# Mutating a minibinder against recombination endonuclease VII

The starting design is an 89-residue helical minibinder, and its target is recombination endonuclease VII from Arthrobacter mobilis.

Target sequence: MVPLPEPWLKLNRAARDDKGNKQCTRCKRWLPESAFGSSKSAPDELKGHCRQCEADRLLLNKYGLTVEQYEALLAMQGGVCAICQKPPLEGVRLCVDHDHGCCDETYTCGQCVRGLLHADCNAALGYFNDSVDFLRAAIEYLTRGTIDLRDIDTQGEIA

Starting binder: SRRRFRLARAAFRTFMRIFDKVDDEYEPFTEKDLRRLKRALQRLAGYPELNEVRERIIAAAERFLASGDDEDFQEIRDLLEQLFVLARQ

Here is the predicted structure of the unmutated complex.
Amino acid sequence: MVPLPEPWLKLNRAARDDKGNKQCTRCKRWLPESAFGSSKSAPDELKGHCRQCEADRLLLNKYGLTVEQYEALLAMQGGVCAICQKPPLEGVRLCVDHDHGCCDETYTCGQCVRGLLHADCNAALGYFNDSVDFLRAAIEYLTRGTIDLRDIDTQGEIA
Amino acid sequence: SRRRFRLARAAFRTFMRIFDKVDDEYEPFTEKDLRRLKRALQRLAGYPELNEVRERIIAAAERFLASGDDEDFQEIRDLLEQLFVLARQ
């Protein structure tokens, strides 16, 4: 006699294939258990989505972009960060940068995206308050060169 | 419109919280969750271009409450993503 299933618990997370792979509830791929994050509440202590699907959901949740929109924007940039011109780190998406004067929340309206940047390049803009004037000042500072400490007198002044 | 987008985003966030508990933490989808989702979607009633998707989301969520079927749950998610994309245009 098969017991009646509970209606709200019909998510099949217990299944494993003959290699021990778990099926992702989103993409339906059979993946090793290492592809899933931890969940203390789950019977198998693993999340239902694989890490890739979680990353795709976060892209939409954090930035309002689908994977297709992200890939199109990356292709428009030639597959590289818009500042340093280097590709994304393996397994890590570039950050979505947008005009905070247009959208002051983490989600964008989709009409104020400036481009895709490495996390460090994006953070660097933030440290300069997204200011062209500050960035120009930083360029001028770096081009001045170095100070030879032997040229500093006993009062610490530069002549 | 920015108001349309903000309301669609609020509905999407409501489902994302439900999604995390149901799919990742193995907690039940409840009538309370359905009411929260319905309230968020009702605030979009003034935008008729969203009516079809909004009504489909509600219908899928009601089916999921009764069935517990993964396909109904995935349909809710797919429709909310569609709603969010439409509201941004």

Binder helix 1 runs from target C102 and Y107, past L60 and R57, to H49 and R13. The following loop rests against target W8 and P43, while helix 4 faces target R26, K28 and L60.

All structures and binding changes here are computed predictions, with no measurement to confirm them. Each variant is built on the working design, the best so far, and compared with it. Residues belong to the binder unless labelled as the target's.

## R77->Y

Q: What is the predicted impact of R77->Y on binding strength?

A: It increases greatly. R77, in helix 4, holds a positive charge beside the equally positive target R26. Y77 still lies against R26 and also reaches target H49 and R57. Less repulsion and a broad aromatic surface probably both help. This variant becomes the working design.

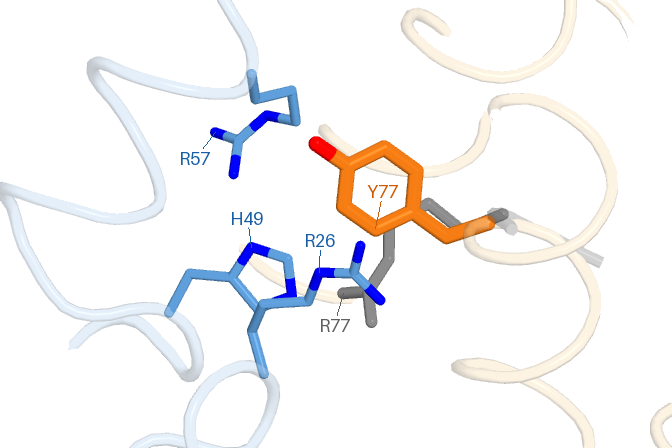
R77->Y beside target R26, H49 and R57, with the old side chain gray, the new one orange and target residues blue. Each close-up shows one of several predicted models, with close polar atoms joined by dashes; the discussion ignores those that don't recur across predictions.

## F73->K

Q: Is the F73->K variant predicted to bind worse?

A: Yes, far worse. F73, in helix 4, has no lasting target contact, and K73 only grazes target T25. Meanwhile F19 loses touch with target H49 and R57, so the phenylalanine at 73 may support the interface from within the binder. F73 stays.

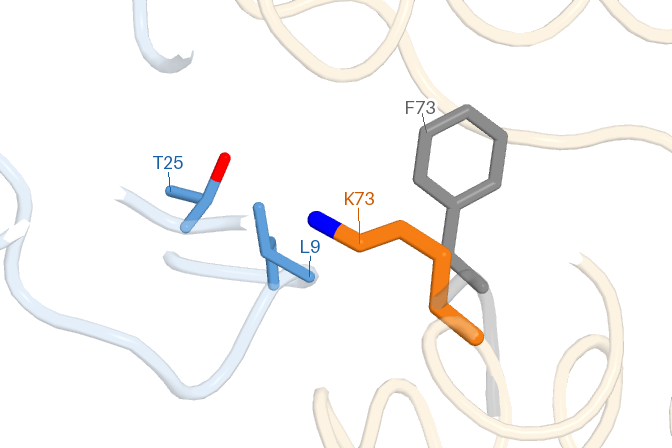
F73->K with target L9 and T25.

## D24->L

Q: What is the modelled effect of D24->L on binding?

A: Negative. D24, near the end of helix 1, forms a salt bridge with target K47. Leucine keeps the backbone hydrogen bond to target S39 and still leans on K47, but cannot pair with its charge. That loss seems to outweigh removing an acid from near target E54. D24 stays.

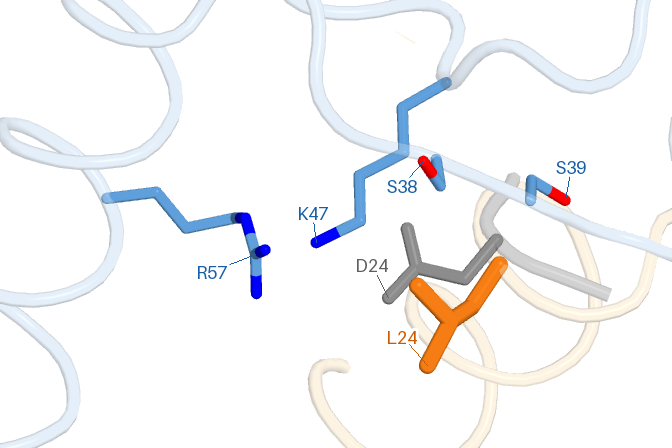
D24->L among target S38, S39, K47 and R57.

## E71->D

Q: Does E71->D make the binder stick better in the prediction?

A: No, binding stays roughly where it was. Both acids form a salt bridge from helix 4 to target K28, which suggests that either length will do. The working design keeps E71.

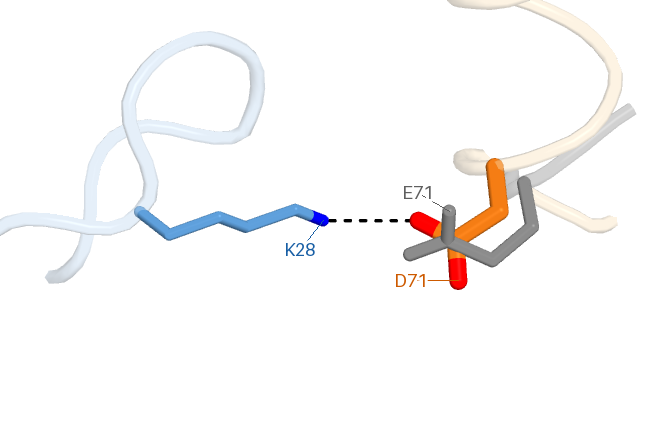
E71->D next to target K28.

## Y26->G

Q: Does Y26->G give a better or a worse predicted binder?

A: A worse one. Y26, in the loop after helix 1, spreads across target W8, R13, S41, A42 and P43. Glycine has no side chain and merely brushes target R13. In this pose, the lost surface is a plausible cost. Y26 stays.

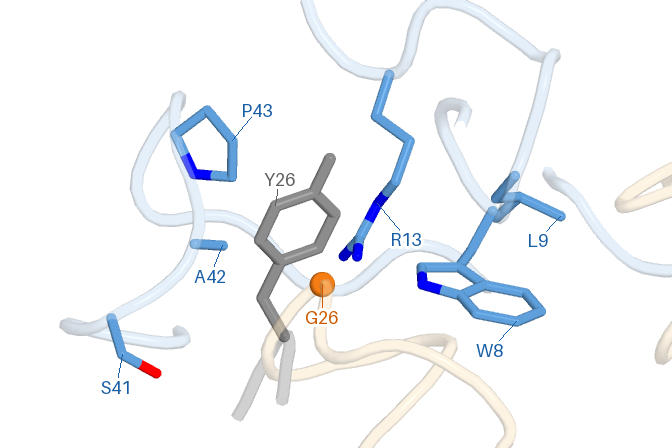
Y26->G with target W8, L9, R13, S41, A42 and P43.

## F12->N

Q: What would you expect from F12->N?

A: Expect weaker binding. F12, in helix 1, rests on target L60 and N61. Asparagine hydrogen-bonds to N61 but gives up L60, and the polar bond apparently cannot replace hydrophobic cover on that target helix. F12 stays.

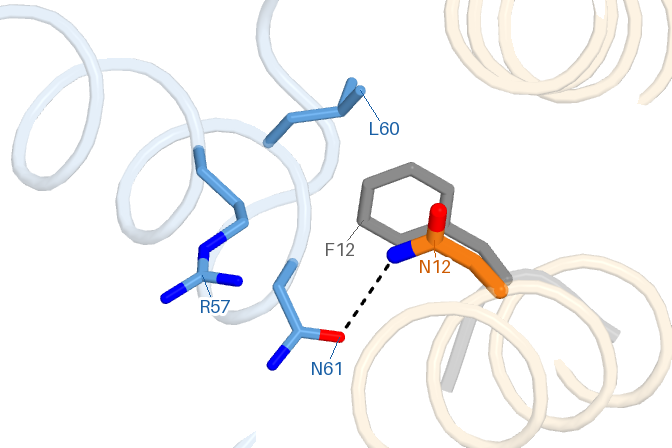
F12->N facing target R57, L60 and N61.

## R13->H, V22->I, Y26->F and E81->L

Q: How do R13->H, V22->I, Y26->F and E81->L affect predicted binding strength?

A: It decreases sharply. In helix 1, H13 stays against target Y107 and gains hydrogen bonding to target N61, while I22 stays on target W8. F26 retains most of the tyrosine's contacts. L81 still meets target L60 but loses the salt bridge to target R26. These modest changes do not explain so large a drop, and no mutation can be singled out. None is kept.

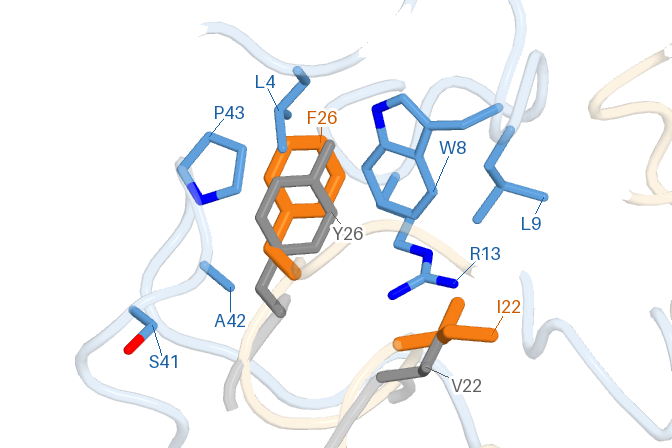
Y26->F and V22->I with target L4, W8, L9, R13, S41, A42 and P43.

## D78->Q

Q: Is the D78->Q variant expected to bind worse?

A: Yes, worse. D78 forms a salt bridge from helix 4 to target R26, which neutral glutamine hardly reaches. No other contact changes, pointing to the charge pair as the cause. D78 stays.

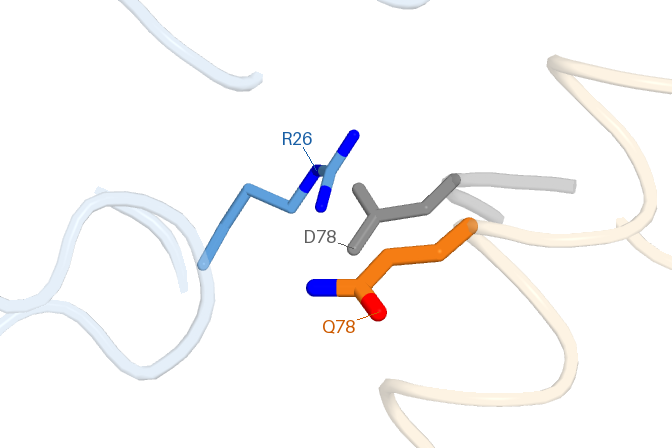
D78->Q beside target R26.

## E81->K

Q: What is the predicted effect of E81->K?

A: Neutral. Lysine loses the salt bridge to target R26 but still lies against target L60, presumably through its hydrocarbon stem. One helical turn from D78, pairing with that same arginine seems dispensable. The working design keeps E81.

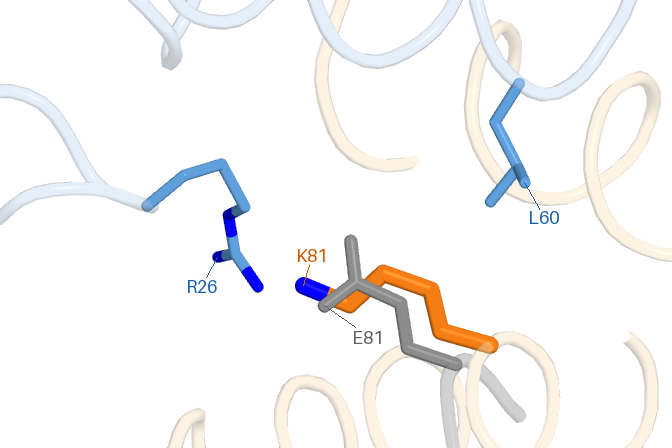
E81->K with target R26 and L60.

## F5->M, F29->M, E55->Q and R88->N

Q: Do F5->M, F29->M, E55->Q and R88->N make the modelled binder stick better?

A: Yes, they improve binding. M5, in helix 1, takes over the contact with target C109. At the end of helix 4, R88 meets target G64 and G110, whereas N88 bonds through its backbone to target Q111. Loop residue 29 loses a faint touch on target W8, and residue 55 in helix 3 has no steady contact either way. The credit cannot be divided, and all four mutations enter the working design.

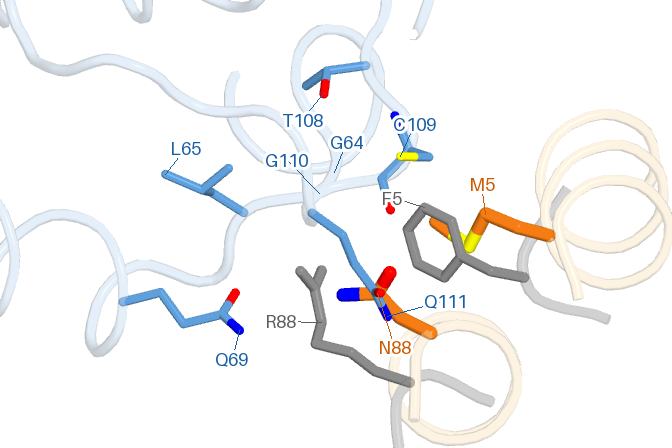
R88->N and F5->M with target G64, L65, Q69, T108, C109, G110 and Q111.

## R13->L, P28->M, F64->R and D69->Q

Q: Do R13->L, P28->M, F64->R and D69->Q give a better or a worse predicted binder?

A: A far worse one, with no reliable bound structure from which to read new contacts. Beforehand, R13 hydrogen-bonds to target Y107, P28 and F64 lie on target W8 and L9, and D69 skims target K10. Losing a rigid loop proline or charging a hydrophobic site in helix 3 could hurt, but the cause is uncertain. None is kept.

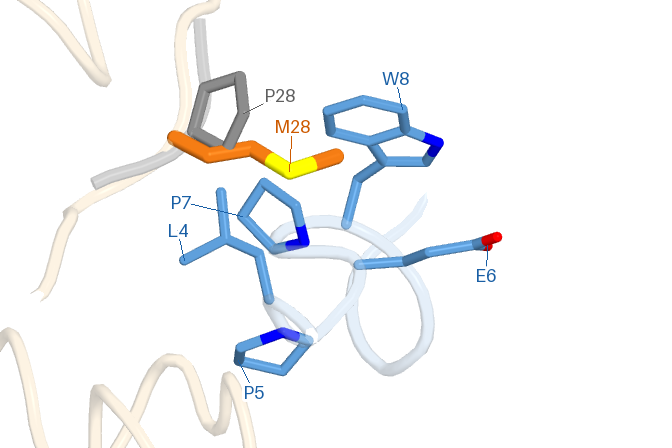
P28->M near target L4, P5, E6, P7 and W8.

## V22->H, E27->T, G68->N and E71->F

Q: What would you expect from V22->H, E27->T, G68->N and E71->F?

A: Expect much weaker binding. H22 loses valine's contact with target W8 and its backbone bond to target R13, and T27 no longer grazes W8. N68 loses glycine's backbone pairing with target K10, perhaps because that loop needs glycine's flexibility. F71 touches target K28 without a salt bridge. Any of these could contribute, and none is kept.

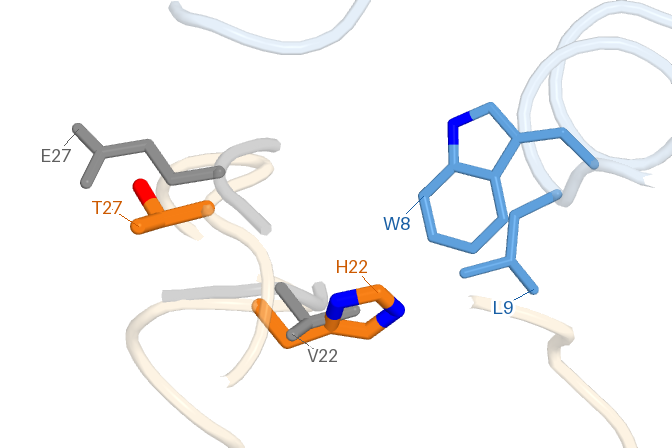
V22->H and E27->T near target W8 and L9.

## Q74->T

Q: What is the computed impact of Q74->T on binding strength?

A: It decreases. Q74 reaches from helix 4 across target T25 to hydrogen-bond with target H49. The shorter threonine bonds to the backbone of target T25 and touches target R26 instead, and Y77 also loses target H49. Glutamine's reach appears useful, so Q74 stays.

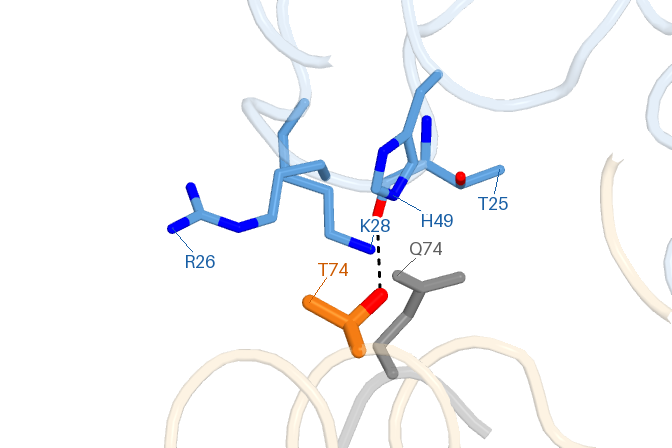
Q74->T among target T25, R26, K28 and H49.

## M5->L, R9->E, E71->R and F84->L

Q: Is the variant with M5->L, R9->E, E71->R and F84->L predicted to bind worse?

A: Yes, far worse. L5 loses target C109. E9 gives up arginine's hydrogen bond to the target T108 backbone and scarcely meets target Y107. R71 loses the salt bridge to target K28, and L84 keeps target L60 but not G64. Both helices lose contacts, so the blame cannot be assigned. None is kept.

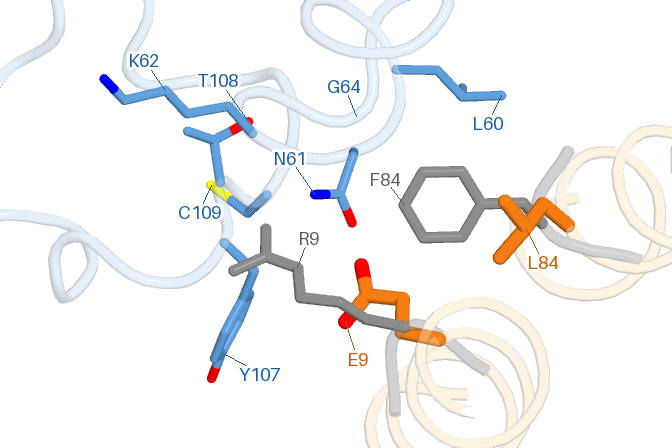
R9->E and F84->L with target L60, N61, K62, G64, Y107, T108 and C109.

## F19->E

Q: What is the predicted effect of F19->E?

A: Positive. F19, in helix 1, lies against target H49 and R57. Glutamate stays against H49, adds a hydrogen bond to it and forms a salt bridge with R57, as neighbouring D20 now does too. This polar, basic patch seems to suit an acid better than a hydrophobic ring. E19 joins the working design.

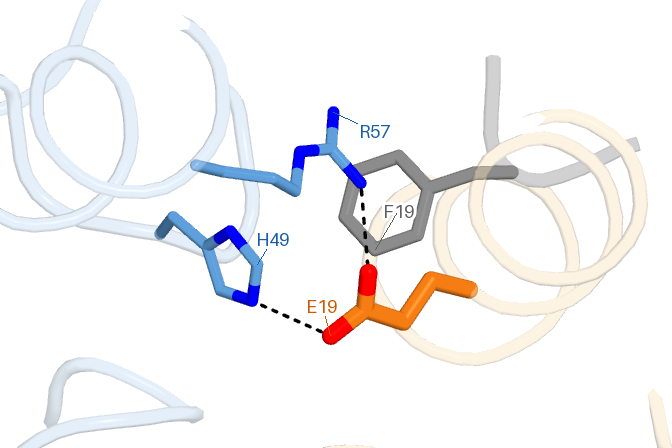
F19->E facing target H49 and R57.

## R2->K

Q: Does R2->K make the binder stick better in the model?

A: No, binding stays about the same. At the start of helix 1, either long, basic side chain hydrogen-bonds to the target C102 backbone and rests against target C109. The working design keeps R2.

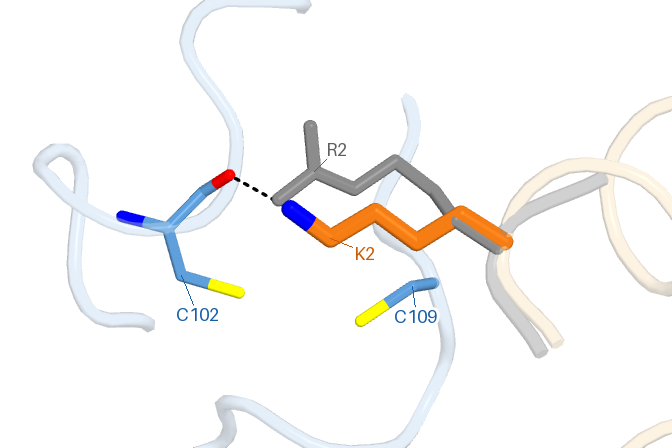
R2->K beside target C102 and C109.

## Y26->G, with the intervening mutations in place

Q: Does Y26->G now give a better or a worse predicted binder?

A: Neither; it stays comparable. Y26 now covers target R13, A14 and P43 and hydrogen-bonds to target R13 and D44, almost all of which glycine loses. However, D23 gains a backbone bond to target R13, D24 pairs with target K47, and M29 meets target W8. These may compensate, so the tyrosine's value appears to depend on its surroundings. Y26 stays.

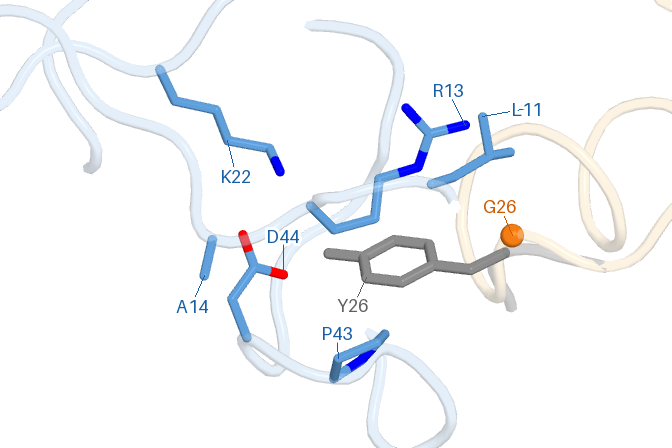
Y26->G with target L11, R13, A14, K22, P43 and D44.

## R9->Y, F12->Q, E19->N and D23->W

Q: What would you expect from R9->Y, F12->Q, E19->N and D23->W?

A: Expect far weaker binding. Along helix 1, Y9 keeps target N61 and Y107 but loses the bond to target T108. Q12 trades contact with target R57 and L60 for a hydrogen bond to N61. N19 and W23 lose salt bridges to target R57 and R13 respectively, though the tryptophan touches more of the target. Lost charge pairs and hydrophobic cover plausibly add up, but no mutation is isolated. None is kept.

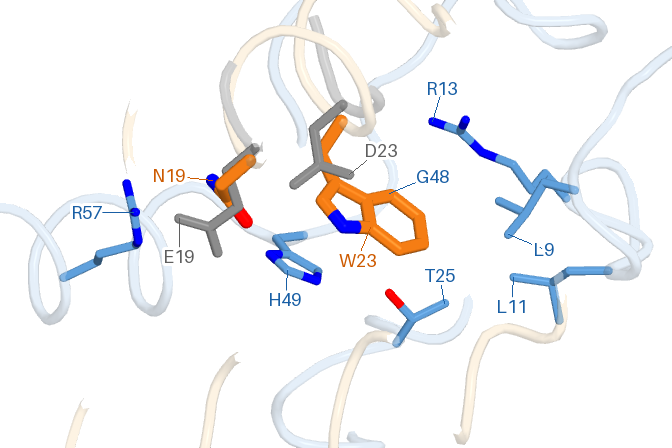
D23->W and E19->N with target L9, L11, R13, T25, G48, H49 and R57, the old binder overlaid on the new pose.

## The resulting design

The best design carries F5->M, F19->E, F29->M, E55->Q, R77->Y and R88->N. It is predicted to bind far better than the start, with a confidently modelled interface.

Final binder: SRRRMRLARAAFRTFMRIEDKVDDEYEPMTEKDLRRLKRALQRLAGYPELNEVRQRIIAAAERFLASGDDEDFQEIYDLLEQLFVLANQ

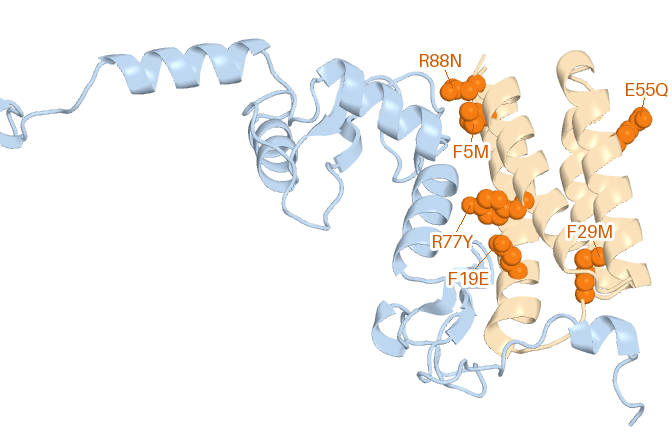
The whole final complex, with the target pale blue, the binder pale orange and side chains that differ from the start as orange spheres.

## What this target wants

The predictions favor acids facing the target's basic residues: E19 at target H49 and R57, D78 at target R26, and D24 near target K47. They favor aromatics at 77, against target R26 and R57, and at 12, over target L60. Phenylalanine at 73 and the longer glutamine at 74 also beat their replacements.

R9, D23 and F84 sit in the interface, but change only in groups, so their individual worth is unknown. The same holds for M5 and N88. There is latitude for either basic residue at 2, either acid at 71 and lysine at 81, while the need for tyrosine at 26 depends on context.

The predictions argue against arginine at 77, lysine at 73, a small polar residue at 12, and removing the charge at 24 or 78.